# Shaping a nanobody against an archaeal protein

The starting design is a 117-residue nanobody modeled against a pyridoxamine 5'-phosphate oxidase N-terminal domain-containing protein from a Candidatus Bathyarchaeota archaeon. All structures and binding effects here are computed, and none has been tested experimentally.

Target: MVSLREVINKFGTLSHVVLATVEGTKPRLRPMTLVRHGASFFFATGSEANKVKQLESNPQVEIILQWKEEPNNGYIRLDGKAVRETNKETVADLYERFEYLSKLWKGPDDPTLVVYRVEARNYDYMKPGEWASIKIG

Starting nanobody: DVQLVESGGGVVQPGGSLRLSCVASGYTSGIHSAGWYRQAPGKEREKVAHIYGGDSTDYADSAKGRFTISRDESKNTVYLQMNSLRPEDTAAYYCRAYTLYPLSSYWGQGTLVTVSS

Folding the sequences together gives this model.
């Protein structure tokens, strides 16, 4: 039996993922860094990025985390929504905790910094060596 | 991969000027932010200047008023204009660039600046 905790724990403090967004009826993909802070996942981006416009129109996302593991690679797909994080204390905590943000943006209130909170609906877990994924949540 | 190549170092007399350049090449969505660092013999590498996305800048106290960081996004190039140079500015100068897609940073191999008569 695979628990939600086991699935969430496959994500590190920082994870390299692929983020899917929707532009009208078209899927759009890009690599992203997904950060884990408390019980939540976040990502940061520039205010002029195409994904910001896309998420403004449709907040639905899917995120895939992959890793190598014998005998087969594993992956997790996270289905949910990405919404702007507007809590200034949360953004400031992320900015302070993750040094790379301070190299990209001057401060937590930089108008070109946009932080999204990922609101997960469910996960699909393809455990290494299995033939079918297991839905969690 | 992104590669950074610094140029513009050399030997200059006290009070002189140099302009360093850092050209980014390779696969990149562009430099989001960048900085100049320096390392004198026997010392730790230290930040000299940083430029964020959107034109904001920061300077070390030792550089304020004398050095100016800038960039030309169309050329994927970051500059450091160094004026009123002093012997204590003698160091290897390194460019560091930060990208957002992928989220990563890169160092150049450095360019030497020698300030002496």
């Amino acid at each position: 039996m695979v628990s939600l905790r086991e699935v969430i724990n496959k994500f590190g403090t920082l994870s390299h993922v692929v983020l899917a967004t929707v532009e009208g009826t078209k899927p759009r993909l890009r690599p992203m860094t997904l950060v884990r802070h408390g019980a939540s996942f976040f990502f940061a981006t520039g205010s002029e990025a195409n994904k910001v416009k896309q998420l403004e129109s449709n907040p639905q996302v899917e995120i895939i985390l992959q890793w190598k593991e014998e005998p087969n690679n594993g992956y997790i797909r996270l289905d949910g929504k990405a919404v702007r994080e507007t809590n200034k204390e949360t953004v400031a905590d992320l900015y302070e905790r993750f040094e790379y943000l301070s190299k990209l943006w001057k401060g937590p209130d930089d108008p070109t910094l946009v932080v999204y909170r990922v609101e997960a609906r469910n996960y699909d877990y393809m455990k290494p060596g299995e033939w079918a994924s297991i839905k969690i949540g | 991969d992104v590669q950074l190549v610094e140029s513009g170092g050399g030997v200059v007399q006290p009070g002189g000027s140099l302009r360093l350049s850092c050209v980014a090449s390779g696969y990149t969505s562009g430099i989001h932010s960048a900085g100049w660092y320096r390392q004198a013999p026997g010392k730790e590498r230290e930040k000299v200047a940083h430029i964020y996305g959107g034109d904001s800048t920061d300077y070390a106290d030792s550089a304020k008023g004398r050095f100016t960081i800038s960039r030309d996004e169309s050329k994927n190039t970051v500059y450091l204009q160094m004026n009123s140079l002093r012997p204590e500015d003698t160091a290897a100068y390194y460019c560091r660039a930060y990208t957002l897609y992928p989220l990563s940073s890169y160092w150049g191999q450095g360019t030497l600046v020698t300030v002496s008569s």

Numbering is sequential along each chain. The nanobody sits against the end of a target helix and the following loop. Its H32 (CDR1) and Y52 (CDR2) cover target L104 to K106, while its S33 and H50 hydrogen-bond to the backbone of target K103. From CDR3, Y98 rests on target K103, L100 on target W105, L103 on target Y100, and Y101 reaches target M32 and K51.

Each candidate edits the best nanobody so far, the incumbent, and is compared with it.

## Candidate 1

Changing Y to F at position 98, in CDR3, leaves the score essentially level, and the incumbent stays. Either ring packs against target K103, so the hydroxyl appears dispensable.

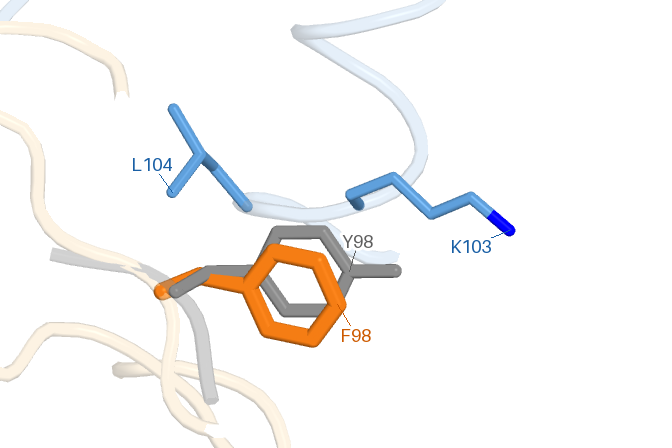
Y to F at position 98 beside target K103 and L104, with the old side chain gray, the new one orange and target residues blue. Each close-up shows one of several predicted models, with close polar atoms joined by dashes; only those that persist from model to model count as bonds in the text.

## Candidate 2

With S to K at position 33, Y to Q at position 98 and L to M at position 103, the candidate is inferior by the score. The original residues engage target K103 and Y100, but the replacements cannot be placed reliably, so the cause is uncertain.

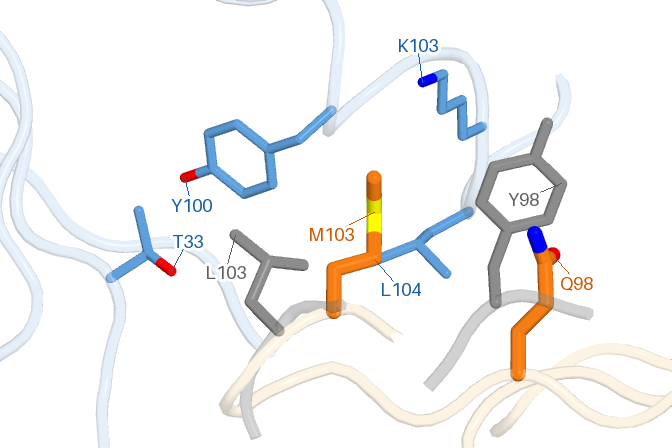
L to M at position 103 and Y to Q at position 98, with target T33, Y100, K103 and L104.

## Candidate 3

Pairing S to K at position 33 with L to F at position 100 is predicted to weaken binding. Again the model finds no dependable pose. A long, charged lysine may be a poor substitute for serine's short hydrogen bond to target K103, though the larger ring replacing the leucine on target W105 could also contribute.

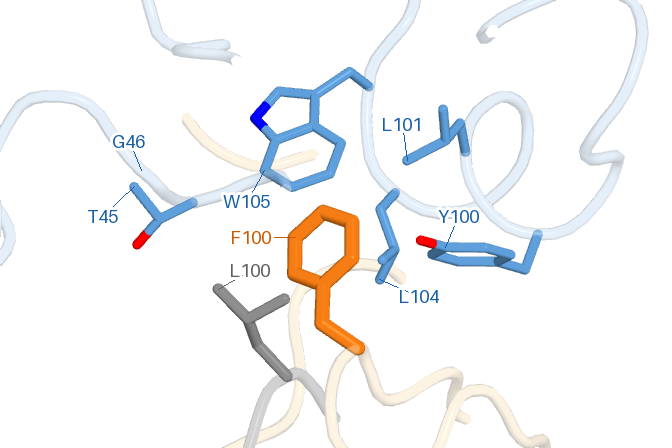
L to F at position 100, overlaid on the incumbent's pose near target T45, L104 and W105.

## Candidate 4

The edits are Y to E at position 27, G to I at position 53 and P to G at position 102, one per CDR. The candidate is far superior by the score and becomes the incumbent.

Where glycine only grazes target L104, isoleucine packs against target L104 and W105 and forms a backbone-to-backbone hydrogen bond with the former. Binder H32 gives up its contacts there, while binder S33 gains packing on target L104. The new G102 brushes target T33, and position 27 makes no lasting contact either way. Hydrophobic burial at 53 is a plausible cause, but no edit is isolated.

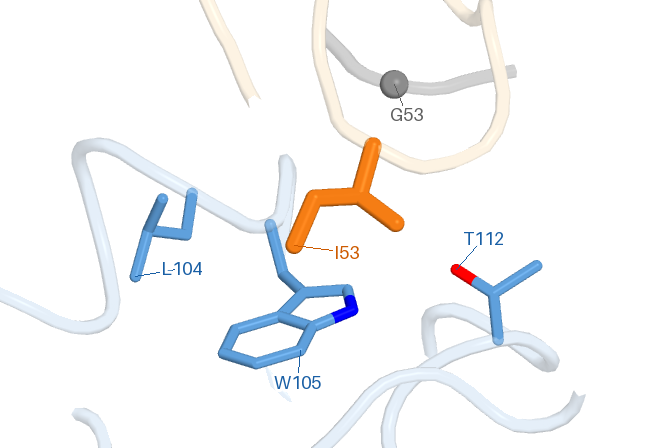
G to I at position 53, with target L104, W105 and T112.

## Candidate 5

Combining G to R at position 54, G to S at position 102 and L to R at position 103 gives weaker predicted binding. Binder R54 packs on target T112, and the backbone of binder S102 bonds to target H16. However, arginine at 103 loses leucine's packing on target L14 and H16, which may outweigh those gains.

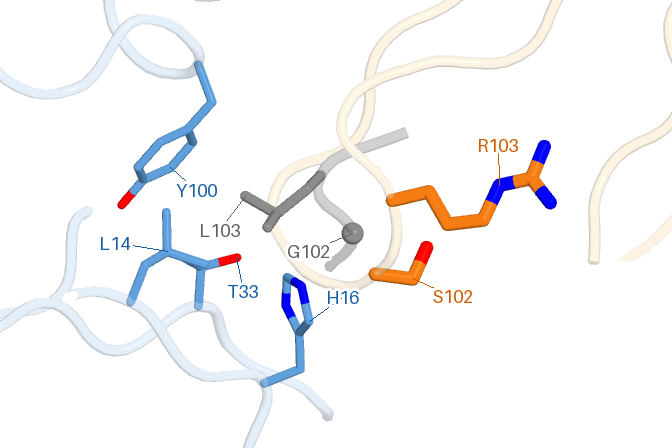
G to S at position 102 and L to R at position 103, with target L14, H16 and T33.

## Candidate 6

This candidate carries L to Y at position 100 and L to A at position 103. It is predicted to bind more tightly and takes over as incumbent.

Leucine at 100 packs only on target W105. Tyrosine adds target M32, T45 and L104, hydrogen-bonds to T45 and pairs its backbone with target T33. A ring with a polar tip seems suited to this partly polar pocket. Alanine at 103 keeps just a light touch on target H16, and its separate effect is unknown.

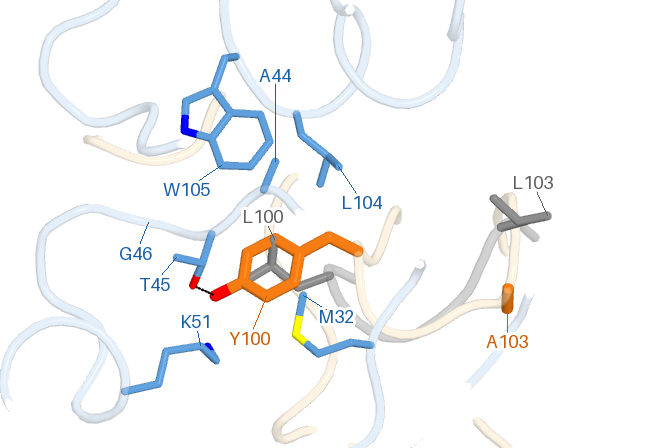
L to Y at position 100 and L to A at position 103, with target M32, T45, L104 and W105.

## Candidate 7

A single edit, S to E at position 33, makes the candidate far inferior by the score. Glutamate still packs on target L104 but loses the hydrogen bond to the target K103 backbone, probably because a carboxylate cannot donate one as a hydroxyl does. Binder Y100 also loses its bond to target T45. A new salt bridge from binder D58 to target K106 does not compensate.

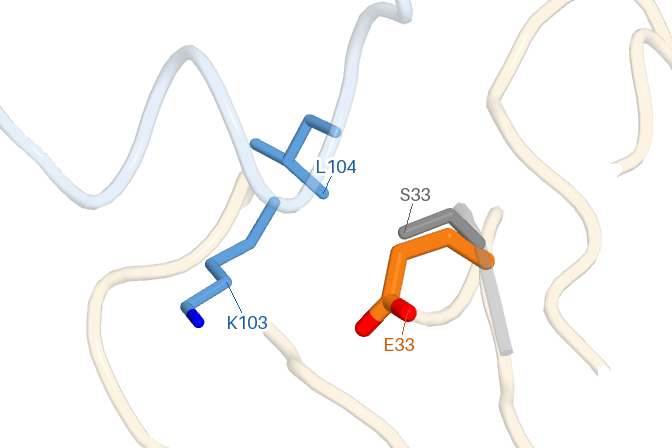
S to E at position 33, with target K103 and L104.

## Candidate 8

With S to V at position 33, Y to K at position 98 and Y to F at position 101, predicted binding is much weaker. The pose is too uncertain to read. Valine lacks serine's hydroxyl, and lysine brings like charge toward target K103, but these are only possible causes.

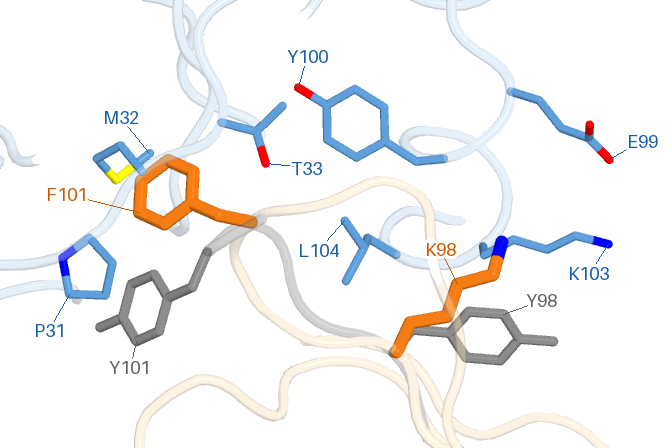
Y to F at position 101 and Y to K at position 98, overlaid on the incumbent's pose near target P31, M32 and K103.

## Candidate 9

Two CDR2 edits, Y to V at position 52 and I to L at position 53, yield a far inferior score. No trustworthy pose emerges. The incumbent's Y52 spans target K103 through K106, a surface that valine is probably too small to cover, although the leucine may share responsibility.

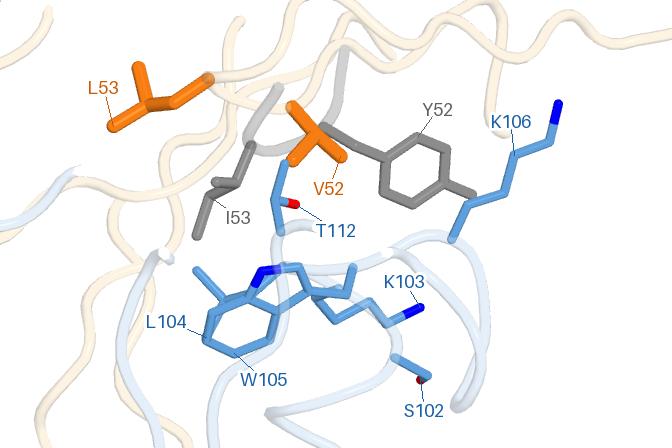
Y to V at position 52 and I to L at position 53, overlaid on the incumbent's pose near target K103 to K106.

## Candidate 10

Here S to T at position 33, I to L at position 53 and T to A at position 99 are predicted to weaken binding greatly. All three positions keep their contacts, so those do not explain the result. Elsewhere, binder H50 and Y52 stop packing on target K103, and binder G102 loses a bond to target H16, suggesting sensitivity to small changes in shape.

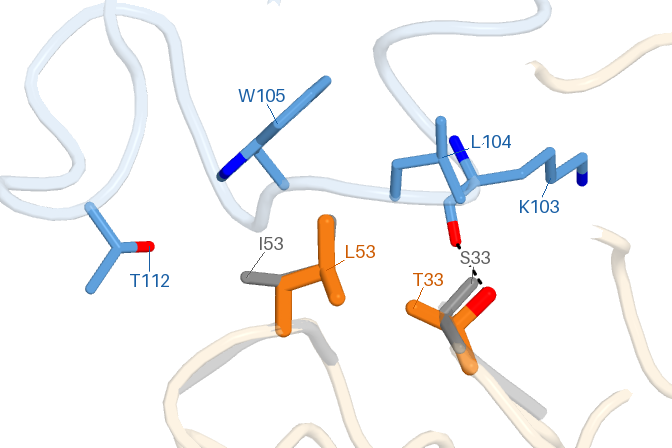
I to L at position 53 and S to T at position 33, with target K103, L104 and W105.

## Candidate 11

After G to R at position 102, the candidate is predicted to bind much more tightly and becomes the incumbent. Glycine offers only backbone bonds to target H16 and T33. Arginine keeps the T33 bond and uses its long side chain to pack on and hydrogen-bond to H16. Binder Y101 gains backbone bonds to target T33, and binder A103 packs on target L14. This lone edit appears to seat CDR3 more firmly on the target's strands.

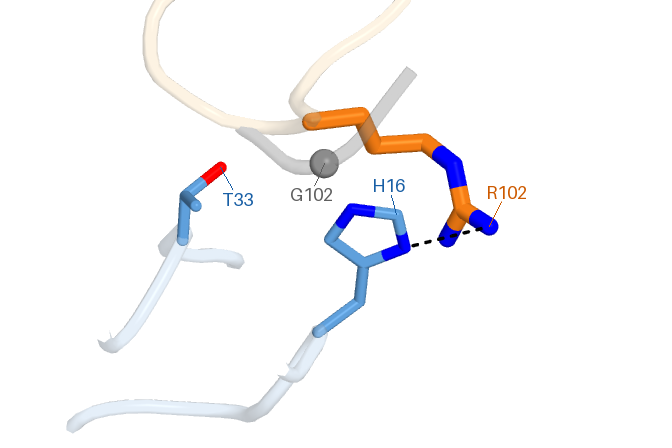
G to R at position 102, with target H16 and T33.

## Candidate 12

Introducing Y to S at position 100 and A to T at position 103 leaves the candidate far inferior by the score. Serine loses the ring's packing on target M32, T45 and W105 and the hydrogen bonds to target T33 and T45. Threonine adds packing on target H16 but drops alanine's backbone bonds. The emptied pocket is a likely cause.

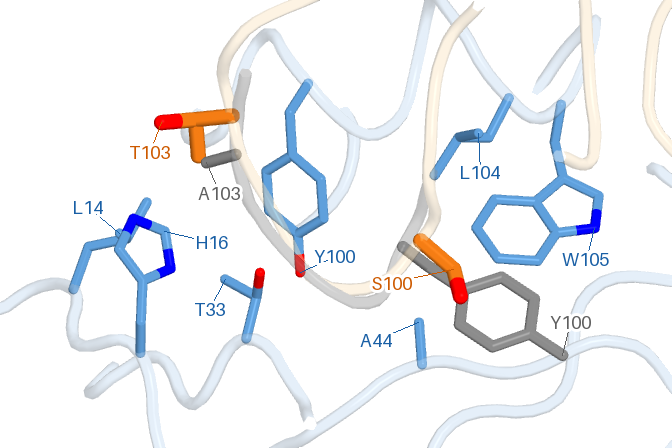
Y to S at position 100 and A to T at position 103, with target H16, T33, L104 and W105.

## Candidate 13

Predicted binding is weaker with Y to F at position 100 and Y to M at position 101. Phenylalanine retains the packing but loses the bond to target T45 and the backbone pairing with target T33. Methionine keeps target P31 but releases target M32. Either edit could matter.

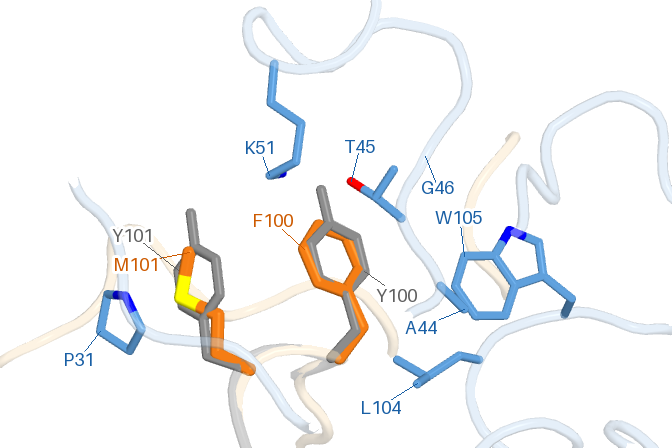
Y to F at position 100 and Y to M at position 101, with target P31, T45 and W105.

## Candidate 14

In CDR2, S to R at position 56 and T to A at position 57 make no appreciable difference to the score, so the incumbent stays. Arginine turns glancing contacts into packing on target K106 and a salt bridge with target D110, while position 57 loses its backbone bond to K106. The changes may cancel, or exposed salt bridges may be worth little.

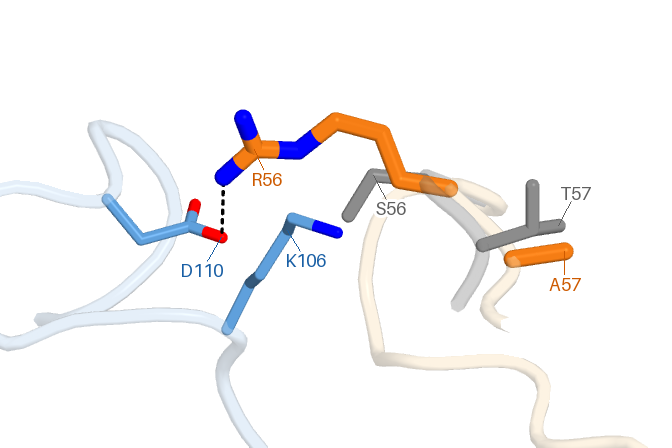
S to R at position 56 and T to A at position 57, with target K106 and D110.

## Candidate 15

The set of S to N at position 56, Y to E at position 101 and A to T at position 103 is predicted to bind far more weakly. Asparagine gains packing on target K106, but glutamate gives up target M32, and binder positions 100, 102 and 103 lose backbone bonds to target T33. That loosening of CDR3 may explain the decline.

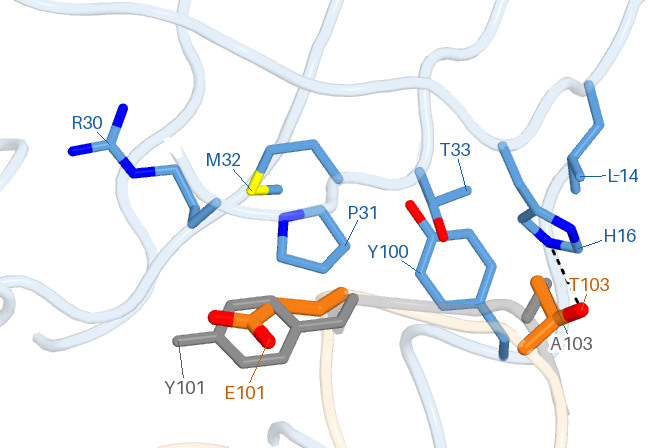
Y to E at position 101 and A to T at position 103, with target H16, P31, M32 and T33.

## Candidate 16

With G to S at position 54 and Y to F at position 100, the candidate is inferior by the score. Serine only skims target D110 and T112. Phenylalanine keeps the packing and backbone bonds but again lacks the bond to target T45. This points to the tyrosine hydroxyl, though that edit is never tested alone.

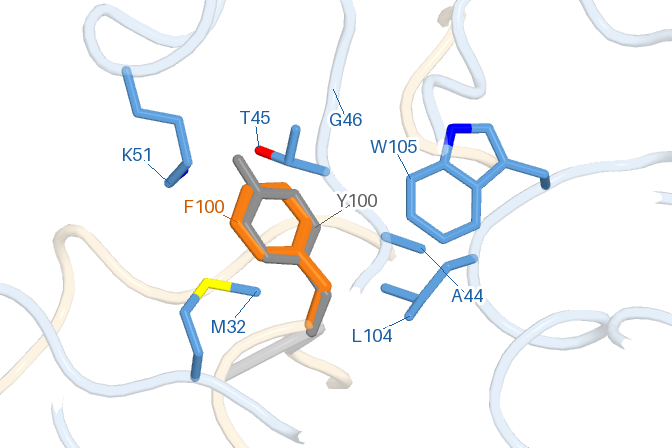
Y to F at position 100, with target M32, T45 and W105.

## The resulting design

Candidate 11 is the best overall, with a confidently modeled interface and far tighter predicted binding than the start. Relative to the start, it carries E27, I53, Y100, R102 and A103.

Final nanobody: DVQLVESGGGVVQPGGSLRLSCVASGETSGIHSAGWYRQAPGKEREKVAHIYIGDSTDYADSAKGRFTISRDESKNTVYLQMNSLRPEDTAAYYCRAYTYYRASSYWGQGTLVTVSS

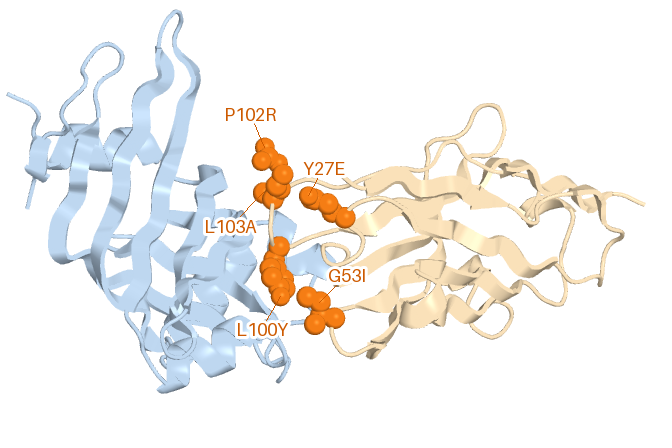
The final complex, with the target pale blue, the nanobody pale orange and side chains that differ from the start as orange spheres.

## What this target wants

The predictions favor a grip on two patches. At target K103 to K106, they favor a small hydrogen-bond donor at binder position 33, specifically serine, supported by H50, with aromatic rings at 52 and 98 and hydrophobic isoleucine at 53.

On the target's strands, they favor a CDR3 whose backbone bonds to target T33. Binder position 100 does best with tyrosine, reaching target T45 and W105, and 101 with a ring over target P31 and M32. Arginine at 102, against target H16, is the clearest single gain, and small alanine is accommodated at 103.

The predictions argue against charge at binder position 33, shrinking the rings at 52 or 100, and loosening the CDR3 backbone bonds, although much of this evidence comes from combined edits. Extra salt bridges at the rim bring no evident predicted benefit.